A phenylalanine lies among leucine and isoleucine side chains on a beta sheet of the CRISPR-associated endoribonuclease Cas2 from a Thermoproteota archaeon. This hydrophobic patch, with its rim of charged residues, is the site for a helical minibinder of 65 residues. Nothing here is measured in a lab: structures are predicted, and each outcome is judged from the modelled interface.

Target sequence: MYYTLVIYDIPDDNLRNKVSDACKRFGLEALQRSAYGGYISSGIRKELISVLERLMKRNEGNVKIFVICKYDVKRLIDIGEPVFEKKGKEFLV

Starting binder: SRVEERIAALERLAARGGPDDEFPRSAVETFRAFAEEYEGNPELVRKVYQAFVQVILRHLRAQAQ

The two are predicted to dock like this:
Amino acid sequence: MYYTLVIYDIPDDNLRNKVSDACKRFGLEALQRSAYGGYISSGIRKELISVLERLMKRNEGNVKIFVICKYDVKRLIDIGEPVFEKKGKEFLV
Amino acid sequence: SRVEERIAALERLAARGGPDDEFPRSAVETFRAFAEEYEGNPELVRKVYQAFVQVILRHLRAQAQ
């Protein structure tokens, strides 16, 4: 199993609660405000991603999902409208 | 830089794990890649950094039990 980390920024309280409830339901634990993490199977993670995509559809906010393992497999799943954009690449001089 | 300072802090946390415990180092490398890509968004990098601190601390606590 890989470690799954979900970090979100969602202004609407009701949507934010639905996202946190989904994280709990799929076996993640709260790490801090707006962050959930834990070891879940790839199948369970795919289901969680599908639920989060549906929840975020047409709604304000962002969900970032990191997949961490002891081997160098780096994955970021980015769901929703970017609240914090990737402006810095052009900003680096 | 601020990103380099945060990476160094995570590396210090990861070093508390044993030499055979590769997960903390994998977490540091995952954060490094993110922080380099999002360098121009320091508020987001800070929020993600704080989450990675918790990931490593929770892992280390679980290993000590």

That phenylalanine is the target's Phe66, and its hydrophobic neighbours include Leu5, Ile7 and Ile68. The binder lays its second and third helices across them. All changes are made to the binder, and each design is built on and compared with the current lead, initially the starting sequence.

In silico, Phe34Ile with Arg58Trp should sharply lower affinity for the target. In the lead, Phe34 on the second helix rests against the target's Lys64, Phe66 and Leu76. Arg58 on the third forms a salt bridge with the target's Glu29 and hydrogen bonds to the backbone of Ala30 and Leu31. The variant cannot be placed reliably, so its contacts are unknown. It gives up both an aromatic ring and a positive charge, and either could matter.

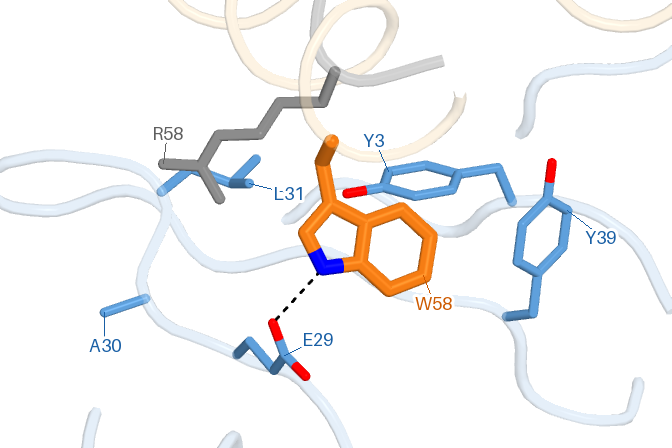
Arg58Trp near the target's Glu29, Ala30 and Leu31, with the old side chain in gray, the new one in orange and target residues in blue. Only one of the repeated predictions is pictured each time, with dashes for its possible hydrogen bonds; a bond that most other predictions lack is treated as absent in the text.

The binder is changed by Phe34Ile and Gly40Ser, and the predicted result is weaker binding. Ile34 still touches the target's Phe66 but no longer reaches Lys64 or Leu76, while Ser40, in a loop, finds no lasting partner. The binder shifts, gaining some packing elsewhere but losing hydrogen bonds to the target's Cys69 and Asp78. The shorter reach of isoleucine is a plausible cause, though losing a flexible glycine may contribute.

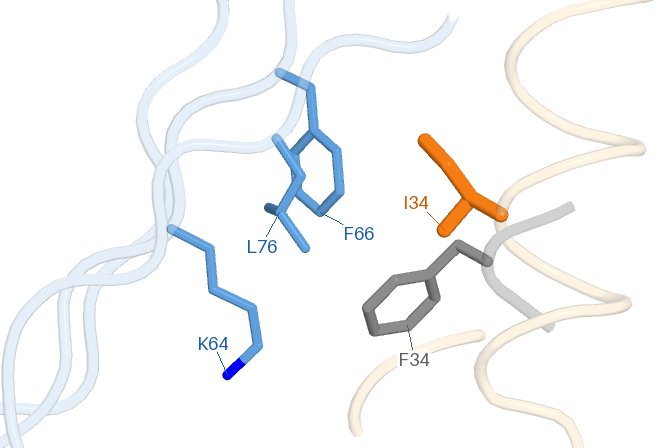
Phe34Ile beside the target's Lys64, Phe66 and Leu76.

The predicted affinity of the Tyr38Asn and Lys47Arg variant increases. On the third helix, Lys47 only grazes the target, whereas Arg47 forms a salt bridge with the target's Asp9 and a hydrogen bond to the backbone of Tyr8. Arginine's broad guanidinium group is well suited to serving a carboxylate and a backbone carbonyl together. On the second helix, Asn38 gives up the tyrosine's contacts with the target's Lys64, Asp78 and Lys86. The contacts point to the arginine, but neither change is tested alone. Both go into the new lead.

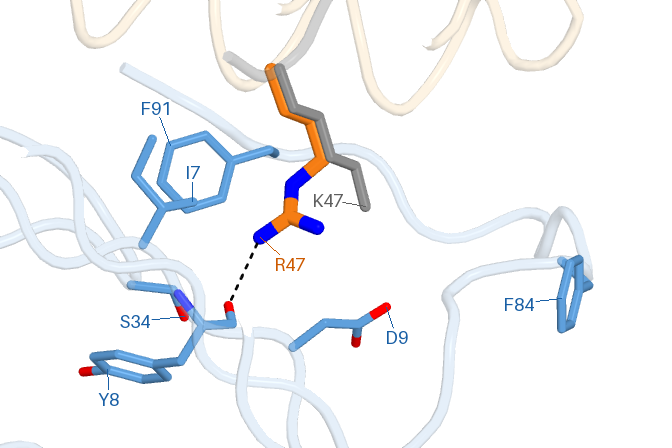
Lys47Arg near the target's Ile7, Tyr8 and Asp9.

The short version for Gln50Ile with Arg58Leu: worse predicted binding. Position 50, on the third helix, just brushes the target's Gln32 before and after. Leu58 hardly reaches the target's Leu31 and can make neither the salt bridge to Glu29 nor the hydrogen bond to the Ala30 backbone. Losing these polar contacts is the likelier explanation.

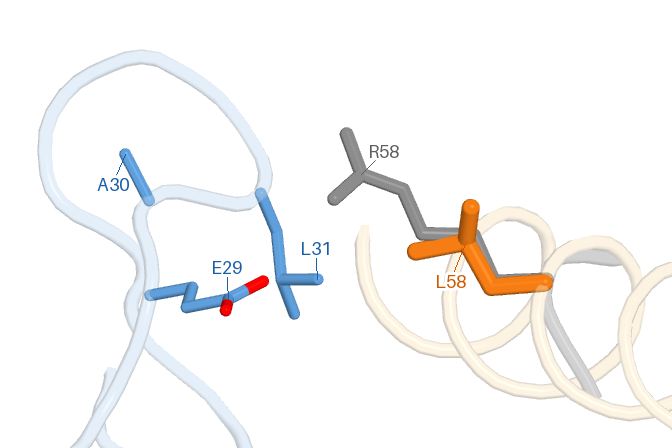
Arg58Leu beside the target's Glu29, Ala30 and Leu31.

The binder with Pro42Gln is expected to bind about as avidly as the current lead. Position 42, at the start of the third helix, has no persistent contact with the target as either residue. The lead keeps its proline.

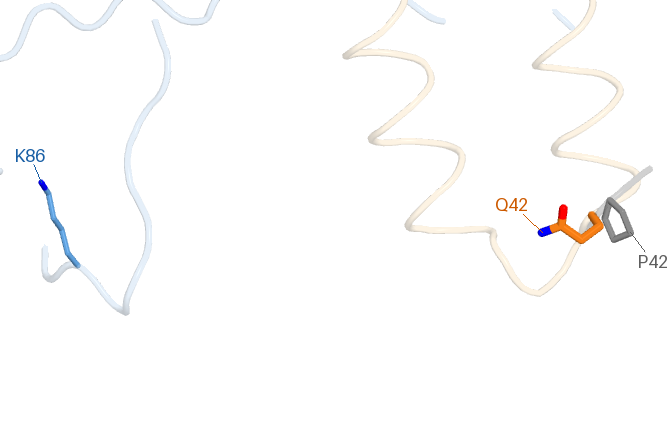
Pro42Gln, with the target's Lys86 nearby.

In silico, Glu22Pro with Phe52Leu should leave affinity essentially unaltered. On the second helix, Pro22 trades contact with the target's Lys70 for Tyr71. On the third, Phe52 spans the target's Leu5, Phe66 and Ile68, but Leu52 reaches only Leu5. The salt bridge from the binder's Arg47 also drops out. The contacts do not explain why these losses cost so little, and the lead stands.

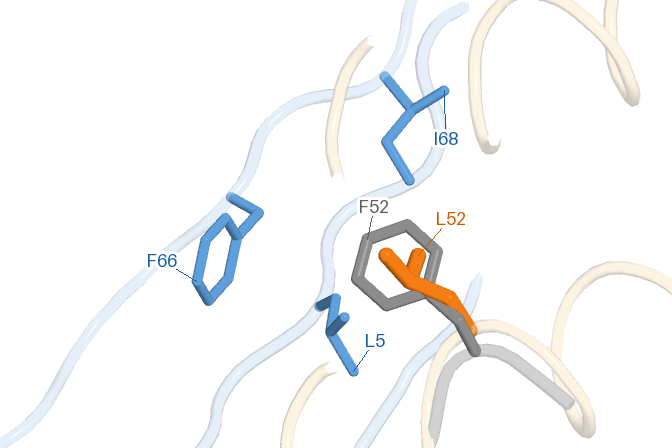
Phe52Leu over the target's Leu5, Phe66 and Ile68.

The binder is changed by Arg58Lys, with no net effect expected on binding. Lysine keeps the salt bridge to the target's Glu29 while giving up the Ala30 hydrogen bond and the packing on Leu31. Set beside the leucine variant, this suggests that a long, positively charged side chain is enough here. Arg58 stays.

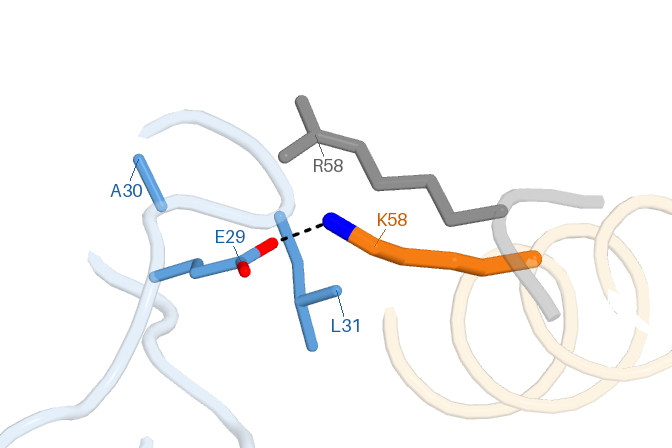
Arg58Lys beside the target's Glu29, Ala30 and Leu31.

For the Gln50Ile and Val55Trp variant, predicted affinity falls steeply. No dependable complex emerges. In the lead, Val55 on the third helix fits against the target's Tyr3 and Leu5, and a bulky indole there may hold the helix off the sheet. Ile50 cannot be cleared of blame, since the other design carrying it also loses ground.

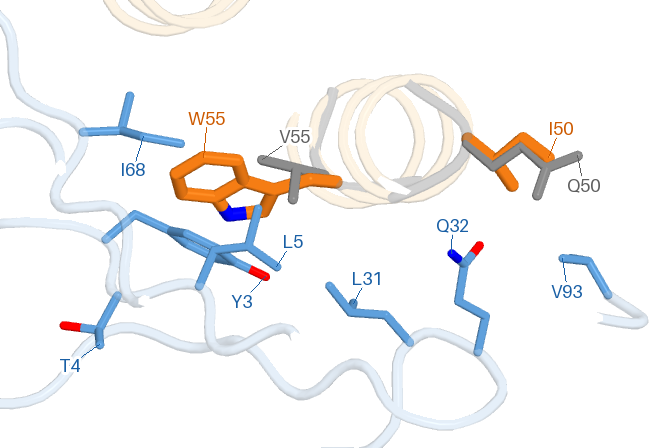
Val55Trp and Gln50Ile, laid onto the earlier design's pose, near the target's Tyr3, Leu5, Leu31 and Gln32.

The short version for Leu44Glu: better binding is expected. Leu44, early in the third helix, lies against the target's Lys64. Glutamate preserves that packing and adds a salt bridge to the same lysine. A lysine offers a hydrocarbon stem and a charged tip, and glutamate can complement both, which probably explains the gain from this single change. Glu44 is carried into the new lead.

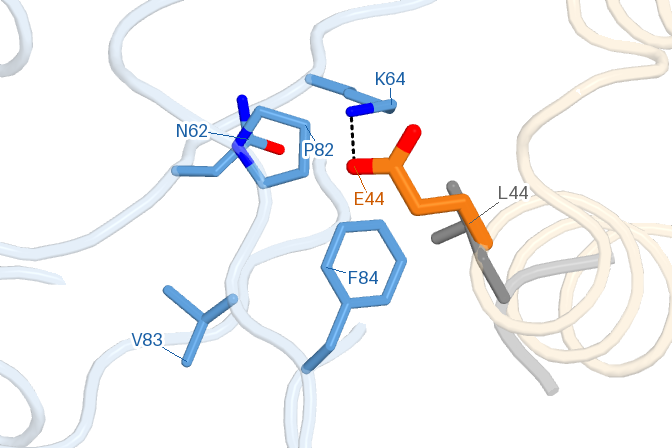
Leu44Glu near the target's Asn62, Lys64 and Pro82.

With Arg2Lys, the binder is predicted to hold the target about as well as the current lead does. Position 2 is on the first helix and makes no sustained contact either way. The distant salt bridge between the binder's Arg47 and the target's Asp9 disappears without apparent cost, so that pairing may be marginal in the model. The change is not kept.

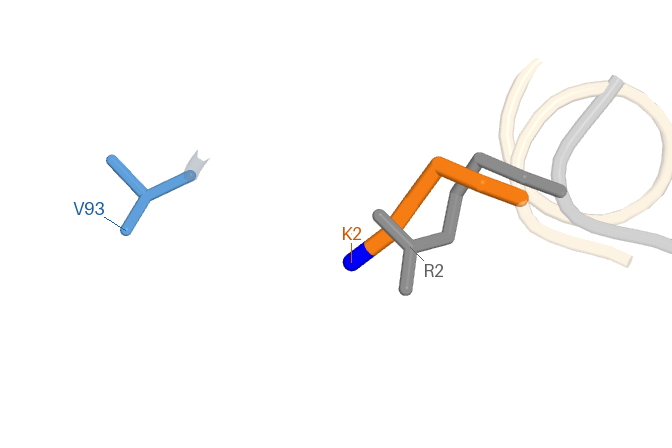
Arg2Lys, with the target's Val93 nearby.

In silico, Ala51Leu should lower affinity. Ala51, midway along the third helix, faces the target's Leu5 and Ile7, and leucine extends that contact to Gln32 and Ala35. Its neighbours on the helix pay for this: Val48 leaves the target's Ile7, Arg47 loses its salt bridge to Asp9, and Arg58 loses its hydrogen bond to Ala30. Leucine seems slightly too long for the space, disturbing the seating of the helix.

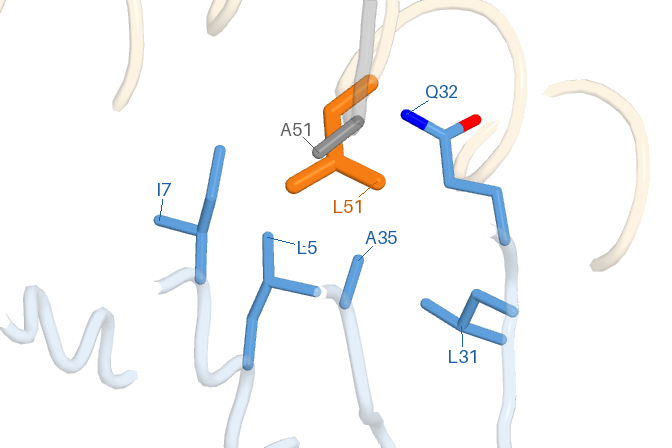
Ala51Leu among the target's Leu5, Ile7, Gln32 and Ala35.

The binder is changed by Glu22Gln and Phe52Val, and a severe impairment of binding is predicted. The model finds no convincing placement. Glutamine removes the negative charge beside the target's Lys70, but so does the proline tolerated earlier. Suspicion therefore falls on Val52, which may be too short to cover the target's Leu5, Phe66 and Ile68, even if leucine can suffice.

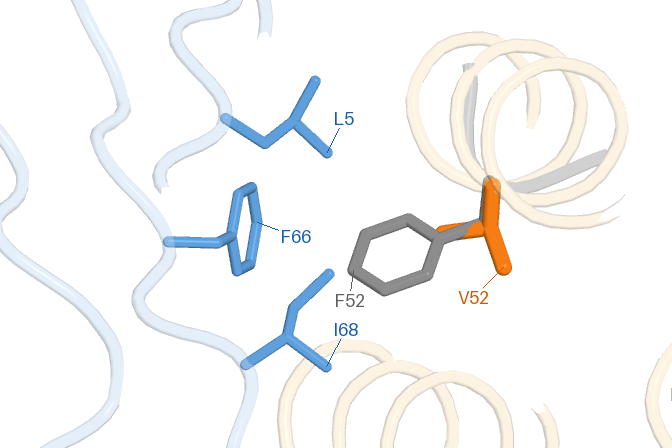
Phe52Val, laid onto the earlier design's pose, over the target's Leu5, Phe66 and Ile68.

Predicted affinity is maintained in the Glu43Asp and Gln50Ala variant. Position 43, on the third helix, stays clear of the target, and Ala50 skims the target's Gln32 as the glutamine does. The binder shifts in the model, but neither side chain appears to contribute much. The lead is unchanged.

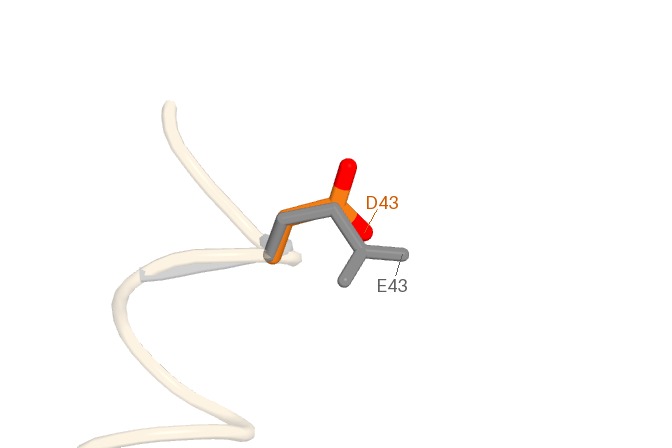
Glu43Asp, with the old binder laid onto the new pose and no target residue close enough to draw.

The short version for Gln50Pro with Ala51Val: the predicted binding is stronger. Val51 reaches the target's Leu5, Ile7, Gln32 and Ala35, as leucine does, but without the same losses along the helix. Its compact branch plausibly fills the space without crowding it. The binder's Arg47 gains a hydrogen bond to the target's Asn62, though Phe52 leaves Ile68, and like charges draw close: binder Glu44 to target Asp9, and binder Arg47 to target Lys64. Pro50 has little contact with the target but could reshape the helix, so the credit cannot be divided. Both changes enter the new lead.

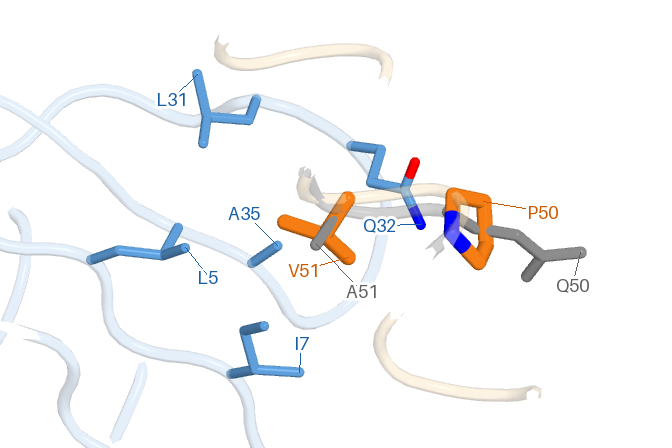
Ala51Val and Gln50Pro near the target's Leu5, Ile7, Gln32 and Ala35.

The binder with Thr30Ser and Phe34Leu is expected to bind far less avidly than the current lead. Its position on the target becomes uncertain. In the lead, Thr30 touches the target's Phe66 and Ile68, a helical turn from Phe34. Removing a methyl group and an aromatic ring together probably leaves the second helix too little surface against the hydrophobic patch.

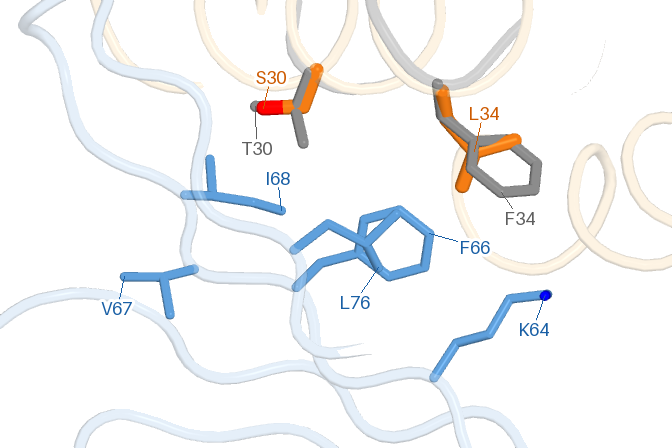
Thr30Ser and Phe34Leu, laid onto the earlier design's pose, beside the target's Lys64, Phe66, Ile68 and Leu76.

In silico, Arg2Glu with Ala27Val should not appreciably alter affinity. Position 2 remains out of contact despite the charge reversal. On the second helix, Val27 rests on the target's Ile68 just as alanine does and finds no new partner. The binder's Arg47 loses its hydrogen bond to the target's Tyr8, and Val48 its contact with Phe66, without evident penalty. Neither change is adopted.

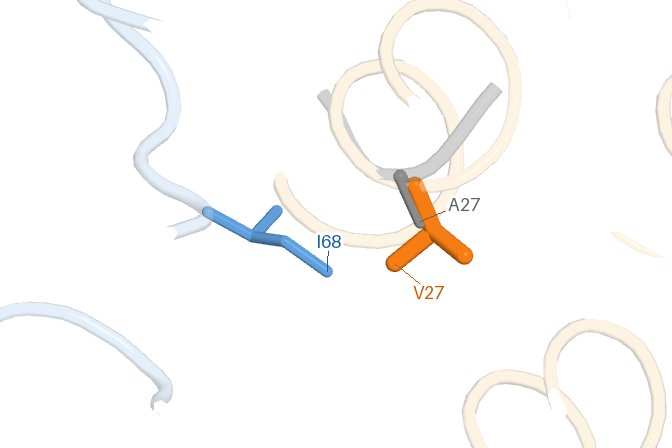
Ala27Val beside the target's Ile68.

The binder is changed by Phe34Asn and Arg47Phe, and binding is predicted to suffer badly. No trustworthy complex is obtained. Asparagine puts a small polar group where the lead covers the target's Phe66 and Leu76, while phenylalanine cannot make the arginine's polar bonds to the target's Tyr8, Asp9 and Asn62. Either mismatch could be responsible.

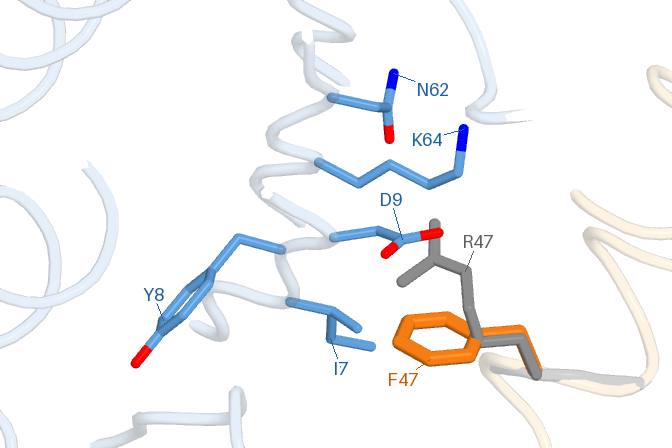
Arg47Phe, laid onto the earlier design's pose, near the target's Tyr8, Asp9, Asn62 and Lys64.

The modelled affinity of the Glu22Lys and Phe34Ala variant drops sharply. Again the binder has no reliable placement. Alanine removes the ring that spans the target's Lys64, Phe66 and Leu76, and Lys22 would put a positive charge beside the target's Lys70. The result fits the other replacements of Phe34, though the charge reversal may add to the damage.

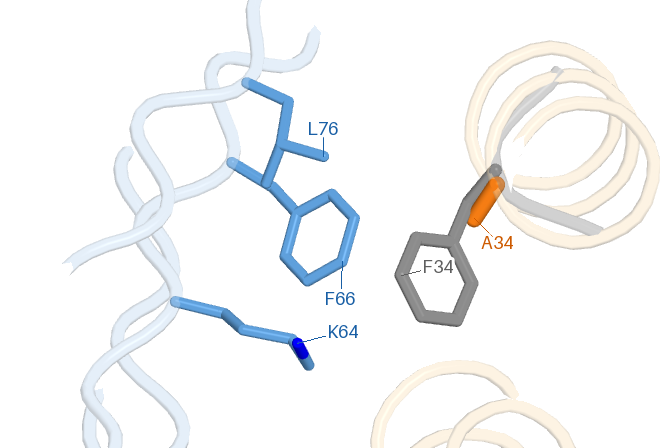
Phe34Ala, laid onto the earlier design's pose, beside the target's Lys64, Phe66 and Leu76.

The best design overall carries Tyr38Asn, Leu44Glu, Lys47Arg, Gln50Pro and Ala51Val. It is predicted to bind far better than the starting binder, and its interface is modelled with confidence.

Final binder: SRVEERIAALERLAARGGPDDEFPRSAVETFRAFAEENEGNPEEVRRVYPVFVQVILRHLRAQAQ

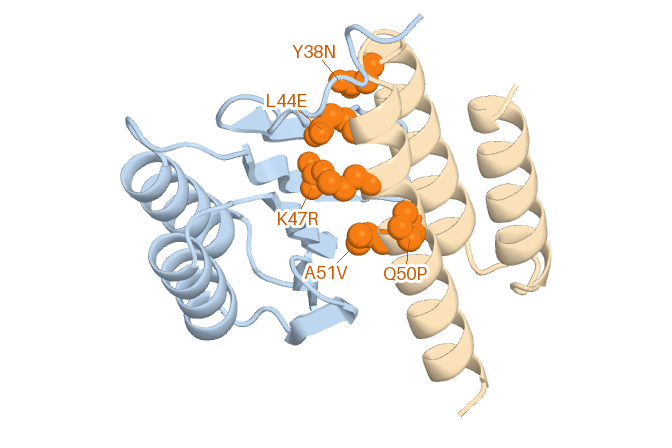
The whole final complex, with the target in pale blue, the binder in pale orange and side chains that differ from the start as orange spheres.

Against this target, the predictions favor closely fitted hydrophobic side chains over the sheet. Keep the binder's Phe34 against the target's Lys64, Phe66 and Leu76: every design replacing it fares worse, although each also carries another change. Binder position 52 appears to need a large hydrophobic residue, phenylalanine or perhaps leucine. Compact side chains suit positions 51 and 55, with valine at both in the best design. The binder's Phe23, Ala27, Thr30 and Val48 complete the packing, and Ser26 hydrogen bonds to the backbone of the target's Cys69 and Lys70.

At the rim, the predictions favor complementary charges. The clearest case is glutamate at binder position 44, facing the target's Lys64. Arginine suits position 47, beside the target's Tyr8 and Asp9, and arginine or lysine suits position 58, near the target's Glu29, although that salt bridge is absent from the final model. Binder positions 2, 42 and 43 offer little to gain. The predictions argue against leucine at 51 and, on the evidence of paired changes, against tryptophan at 55, smaller residues at 34, valine at 52, and hydrophobic replacements at 47 and 58.